Q: How does a nanobody grip a patch of strands and loops where greasy side chains, which favor burial, sit among polar groups that need partners? The target is a bacterial glyoxalase/fosfomycin resistance/dioxygenase domain-containing protein.

Target: MELGAFSISLNVSNIEKSKNFYEALGFVITGGDISQKWLILRNGDSTTIGLFEGMFEKNMLTFNPGWNNQAKEVNPFNDIRQIQKELMSKGIALDAIIDENSSGPAHISLKDPDGNPVLIDQHR

Starting nanobody: QVQLQESGGGLVQAGGSLRLSCVASGRISVIDFMVWFRQAPGKERKFVAAITYEGTTYAESVKGRFTISRDNAKNTVHLQMNSLKPEDTAVYYCHSLGFFSGDDYWGKGTQVTVSS

Predicted starting complex, target first:
Amino acid sequence: MELGAFSISLNVSNIEKSKNFYEALGFVITGGDISQKWLILRNGDSTTIGLFEGMFEKNMLTFNPGWNNQAKEVNPFNDIRQIQKELMSKGIALDAIIDENSSGPAHISLKDPDGNPVLIDQHR
Amino acid sequence: QVQLQESGGGLVQAGGSLRLSCVASGRISVIDFMVWFRQAPGKERKFVAAITYEGTTYAESVKGRFTISRDNAKNTVHLQMNSLKPEDTAVYYCHSLGFFSGDDYWGKGTQVTVSS
């Protein structure tokens, strides 16, 4: 089971300071709008973080089935309905579930045993 | 493609209530991370409330007065606005964003006017 592209979405208290910090580490802004208090940053071709000021409380792990870390489509890929089915068969509790008869974009969400939010978000 | 359409704005007296709606069409997942912004004349758009997979958050200026919620069956996000004040007067926009891609979508906005 492959979950696709990975990123982490960070809740930050001051997005200007956080932007400057990650830019000093070699991250480049590739999306978002600082006046709207959110940014997507990348380091090299494989590492993505999101900065969000005050839009959620806990940092979030994000996976994107059907994309790789370079934001390119992958075929074939593990469809999120297949992922949901496998997780549920293993007794994993899900906070948001999808209709197994649906197709295309969808998401599921869950928490790890320590309460860290995990989002699996399929855009294709 | 994603389209967002707000409704429910209008003129209301201070202390009154309004309920805004944002209907999404296209990719169904957009209603699971939605942000309301508002823009007063001559000012920048400012965060009001968000609903995400983790829960809801609010700007301090609206906390306790506004409630964001969603109706997955109708692909709709709502903003219940109670105890309205003249300073709540603004165009209210719903906004959807992608955590990885940075893709974002805006509605056209709905006017809320609170008279004293």

A: It has to match both shape and polarity. Nothing here has been made or assayed; all structures and binding effects are predictions. Numbering is sequential along each chain. Swaps are always in the binder, and each candidate is compared with the parent sequence, the best so far.

Q: With L97V in CDR3, is the complex more or less stable?

A: Less stable, as predicted. Valine touches target W38 and F52, as leucine does, but its shorter reach probably fills the space less well. Binder Y53 also loses target L119.

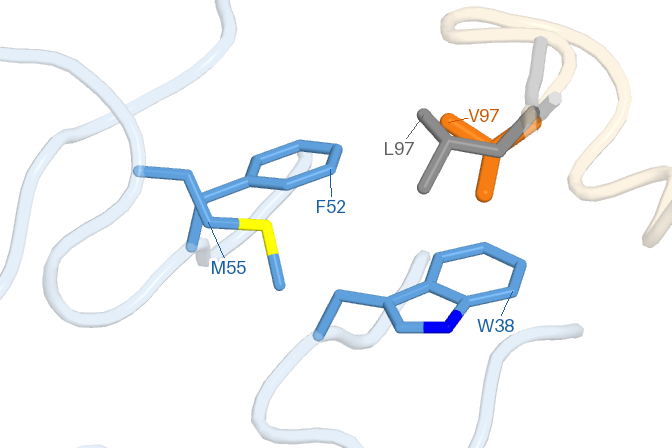
L97V near target W38, F52 and M55, with the old side chain gray, the new one orange and target residues blue. Throughout, dashed lines are the polar contacts of just the one model drawn; only those that persist from model to model count as bonds in the text.

Q: Does T57Y in CDR2, with D104E in CDR3, bind more weakly or more strongly?

A: Much more weakly, the prediction says. Binder T57 hydrogen-bonds to the backbone of target M55, while the larger tyrosine bonds to that of target E57 instead. Position 104 keeps touching target W38, and binder Y53 loses target L119. Neither swap can be blamed alone.

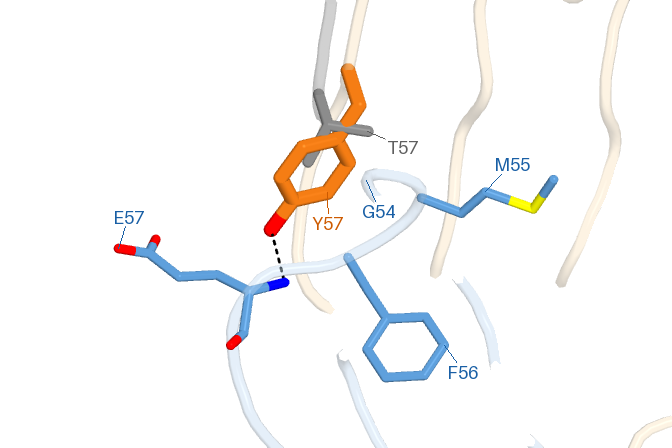
T57Y beside target G54, M55, F56 and E57.

Q: Does F33K in CDR1, with E54R in CDR2, hurt binding?

A: Yes, badly, in a different modelled pose. Binder F33 lies against target F52 and M55, whereas lysine forms a salt bridge with target D121. Position 54 gives up backbone hydrogen bonds to target E57 and K58 and lands by target I40, W67 and H123. The salt bridge apparently cannot repay these losses.

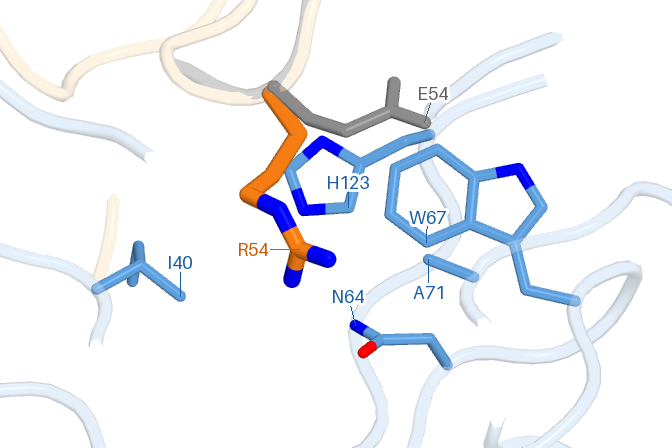
E54R with target I40, N64, W67, A71 and H123, the old binder laid onto the new pose.

Q: Does S29I in CDR1, with T57I, bind more tightly or more loosely?

A: More loosely, by prediction. Position 29 leaves target A106 and only grazes target H123. Binder I57 rests on target F56 and E57 but has no hydroxyl, and the bond to target M55 goes. Either change could matter.

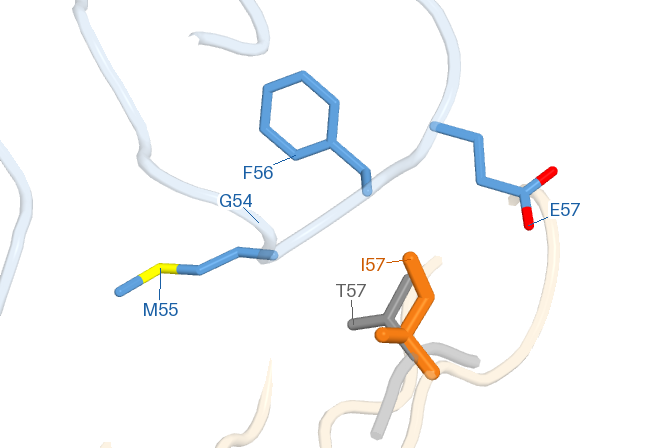
T57I beside target G54, M55, F56 and E57.

Q: Is F33K, with F99Y in CDR3, an improvement or a liability?

A: A serious predicted liability. No reliable pose emerges, so the new contacts are unknown. In the parent sequence both phenylalanines touch target F52, and binder F99 also meets target S9, M60 and L119. Adding a charge and a hydroxyl to such greasy surroundings may be costly.

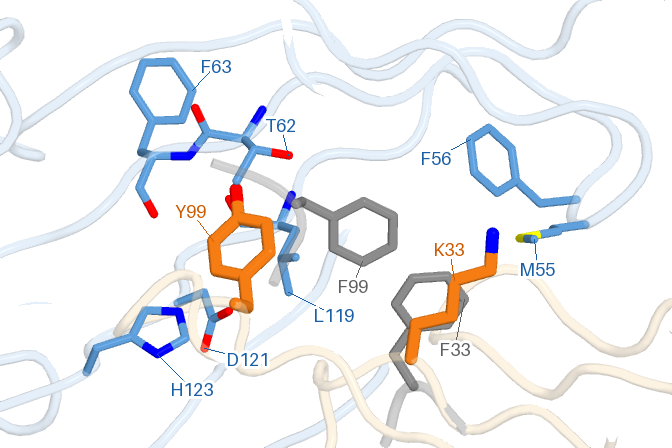
F99Y and F33K laid onto the earlier pose, with target M55, F56, T62, F63, L119, D121 and H123.

Q: Does G102A in CDR3 mature affinity?

A: No, it sharply erodes computed affinity. Glycine skims target G32, W38 and I40, and alanine skims target T30 and G31. Such faint contacts don't explain the loss; perhaps the loop needs a backbone shape that glycine permits.

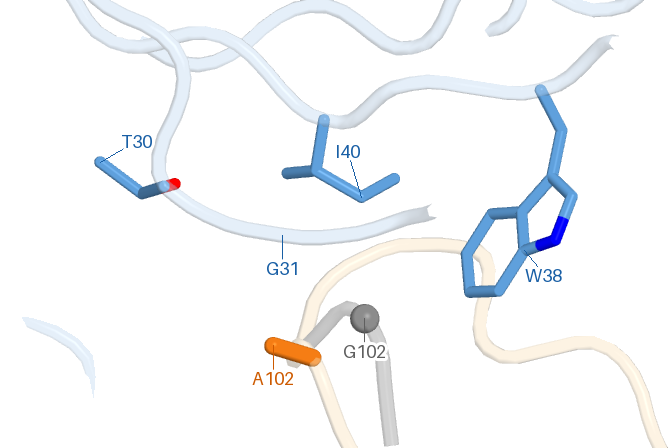
G102A near target T30, G31, W38 and I40.

Q: With E54R and the CDR3 swap S101T, does the complex gain or lose stability?

A: It is predicted to lose a great deal, and no trustworthy pose is found. Binder E54 normally bonds to the target backbone, and binder S101 touches target W67. Arginine would remove a like-charge pairing with target E57, yet both candidates carrying it fare poorly, though neither isolates it.

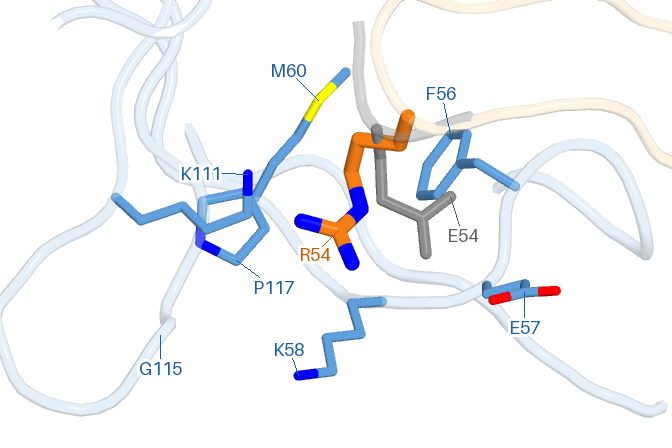
E54R with target F56, E57, K58, M60, K111, G115 and P117.

Q: Is T57L alone a weaker or a stronger binder?

A: Far weaker, most likely. Leucine keeps the contacts with target M55 and F56 but loses threonine's backbone hydrogen bond. Together with the tyrosine and isoleucine results, this suggests that the position suits a small hydroxyl-bearing residue.

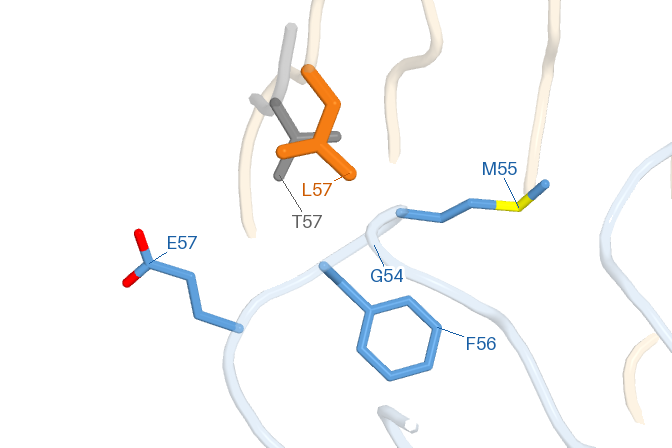
T57L beside target G54, M55, F56 and E57.

Q: Does F100T in CDR3 harm binding?

A: Yes, it is expected to. Phenylalanine spreads across target A5, T48, N64, W67, N69 and A71. Threonine hydrogen-bonds to target S7 and N64, but those bonds seem worth less than the ring's broad coverage.

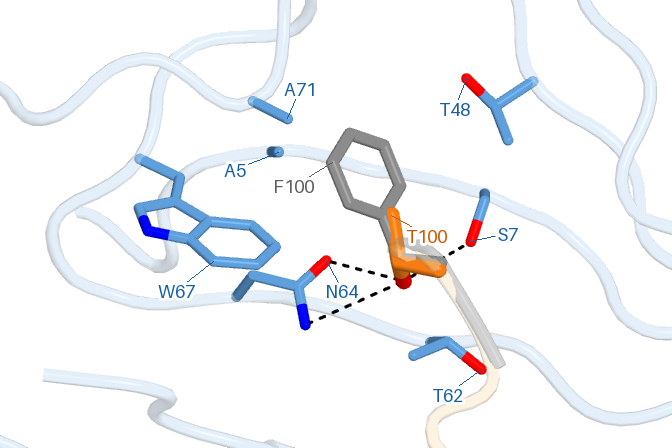
F100T among target A5, S7, T48, T62, N64, W67 and A71.

Q: Does F33I with T57S tighten or loosen the grip?

A: It tightens the predicted grip, and this becomes the parent sequence. The pose shifts, taking position 33 from target F52 and M55 to target W38 and I40. Binder S57 still touches target M55 but bonds to the backbone of target Q36.

Binder V30, F47 and T52 gain target L119, Q36 and F52, respectively. Binder D32 and E54 lose hydrogen bonds to target H107 and E57, and binder F37 leaves target Q36. Smaller side chains of similar chemistry may allow a better fit, but the credit cannot be divided.

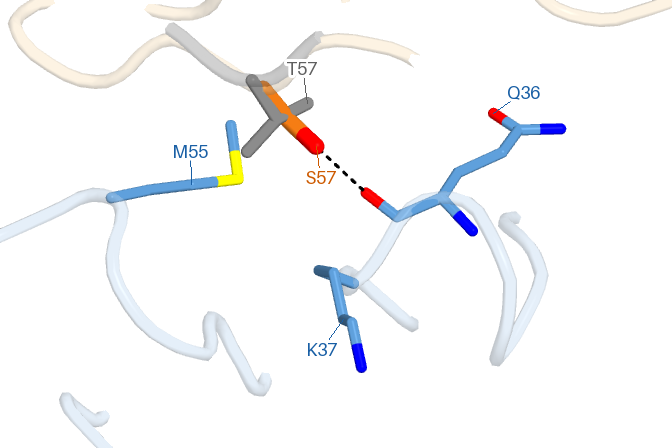
T57S with target Q36, K37 and M55, the old binder laid onto the new pose.

Q: Is I31F in CDR1, with G55M in CDR2, an asset or a liability?

A: A large liability in the prediction. Binder F31 keeps isoleucine's contact with target L119, adds target F52 and M60, and makes a backbone hydrogen bond to target D121. Methionine presses on target M55 and F56, which glycine only brushes. However, binder I33, T52 and F99 lose target I40, F52 and S7, respectively, so the bulk may displace useful packing.

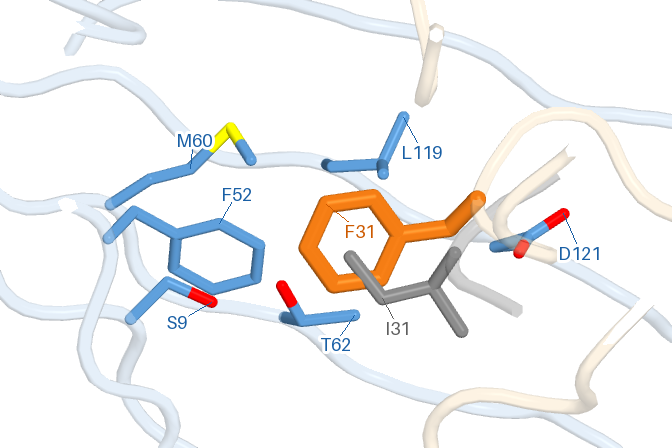
I31F among target S9, F52, M60, T62, L119 and D121.

Q: Does V35Y in CDR1, with T52W in CDR2, count as affinity maturation?

A: No, predicted affinity falls steeply. Tyrosine meets target Q36 and hydrogen-bonds to target W38, both of which valine hardly reaches. Tryptophan adds target S9, M55 and M60 to threonine's partners, target F52 and F56. But binder S57 loses its hydrogen bond and binder I33 loses target I40, so the rings may crowd the interface.

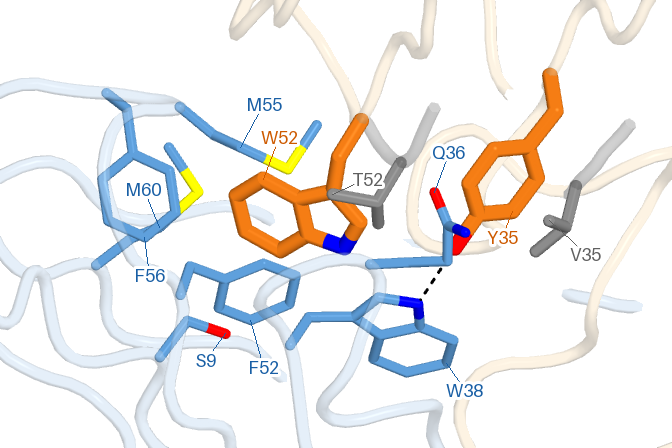
T52W and V35Y with target S9, Q36, W38, F52, M55, F56 and M60.

Q: Does L97F make the complex more or less stable?

A: More stable, as modelled, and it joins the parent sequence. In this pose leucine touches target G31 and W38, and phenylalanine extends that to target T30 and I40. Binder V35 also gains target W38, and binder S57 gains target K37. Given valine's loss in the earlier pose, this spot seems to reward a larger hydrophobic group.

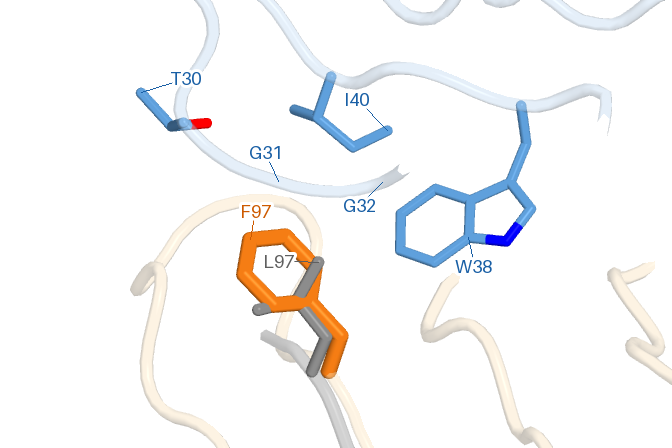
L97F against target T30, G31, G32, W38 and I40.

Q: Does I31R, with Y53K in CDR2, weaken or strengthen binding?

A: It greatly weakens predicted binding and shifts the pose. Arginine leaves target L119 and scarcely reaches target H107. Lysine trades tyrosine's packing on target M60 and L119 for a salt bridge with target D95. Binder V30 also loses target H107 and L119, and binder I33 loses target W38. Charges probably suit this hydrophobic patch poorly.

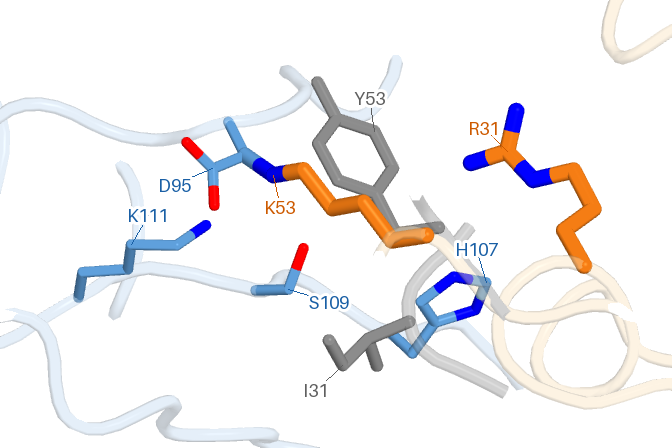
Y53K and I31R with target D95, H107, S109 and K111, the old binder laid onto the new pose.

Q: Does R27H in CDR1, with S101T, hurt binding?

A: No, it helps in the prediction, and both swaps enter the parent sequence. Histidine keeps arginine's contact with target P105 and adds target H123. Threonine rests on target W67, which serine only brushes in this pose. Binder Y53 gains target F56, while binder T52 and G55 lose a contact and a backbone hydrogen bond, respectively, with target M55.

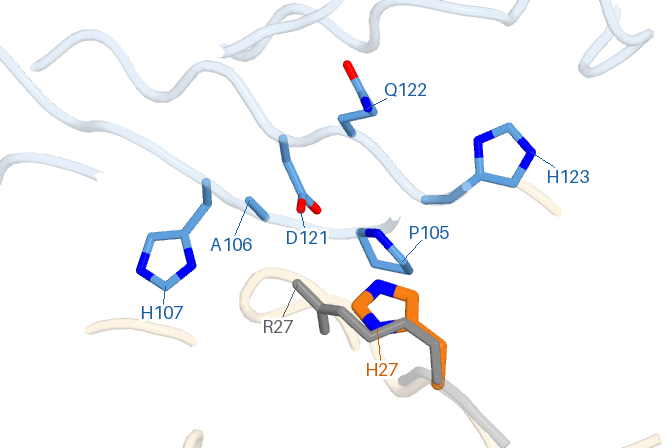
R27H near target P105, A106, H107, D121, Q122 and H123.

Q: Does T101S bind more tightly or more loosely?

A: Neither; it is predicted to bind about as well, so T101 stays. Both side chains touch target W67. Undoing this swap costs little, which points to R27H as the source of the preceding gain, perhaps through its ring meeting target H123.

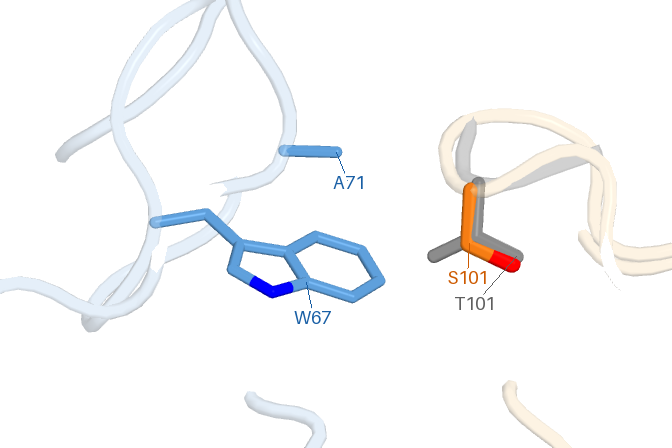
T101S beside target W67 and A71.

Q: Which design is best overall?

A: The one carrying R27H, F33I, T57S, L97F and S101T. Its interface is confidently modelled, and it is predicted to bind far better than the start.

Final nanobody: QVQLQESGGGLVQAGGSLRLSCVASGHISVIDIMVWFRQAPGKERKFVAAITYEGTSYAESVKGRFTISRDNAKNTVHLQMNSLKPEDTAVYYCHSFGFFTGDDYWGKGTQVTVSS

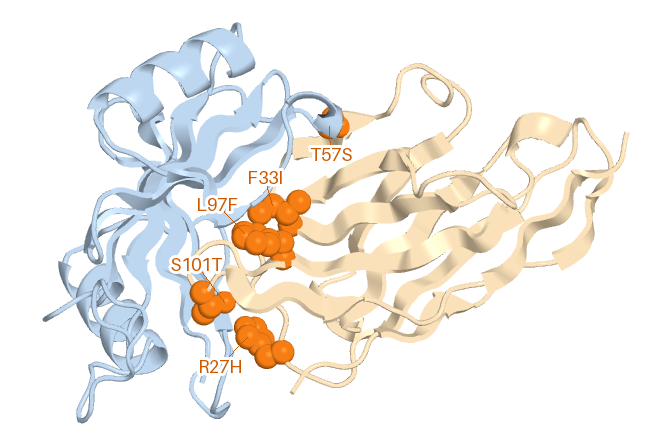
The whole final complex, target pale blue and binder pale orange, with side chains that differ from the start as orange spheres.

Q: What does this target want from a binder?

A: The predictions favor aromatic rings in CDR3: binder F97 on target W38 and I40, binder F99 on target I40, T48 and F52, and binder F100 on target A5, W67 and A71. Binder I33 adds a compact hydrophobic group at target W38 and I40, while binder V30, I31 and Y53 cover target L119, with the tyrosine also hydrogen-bonding to target S109. Binder position 57 appears to need a small hydroxyl that reaches the target backbone, position 27 does well with histidine, and position 101 accepts serine or threonine.

They disfavor shrinking binder positions 97 or 100, placing leucine at 57 and replacing glycine at 102 with alanine. Less certainly, since these come from paired swaps, they disfavor positive charges at binder positions 31, 33, 53 and 54, and extra bulk at 31, 35, 52 and 55. New hydrogen bonds and salt bridges seem to be a poor trade when they cost hydrophobic packing.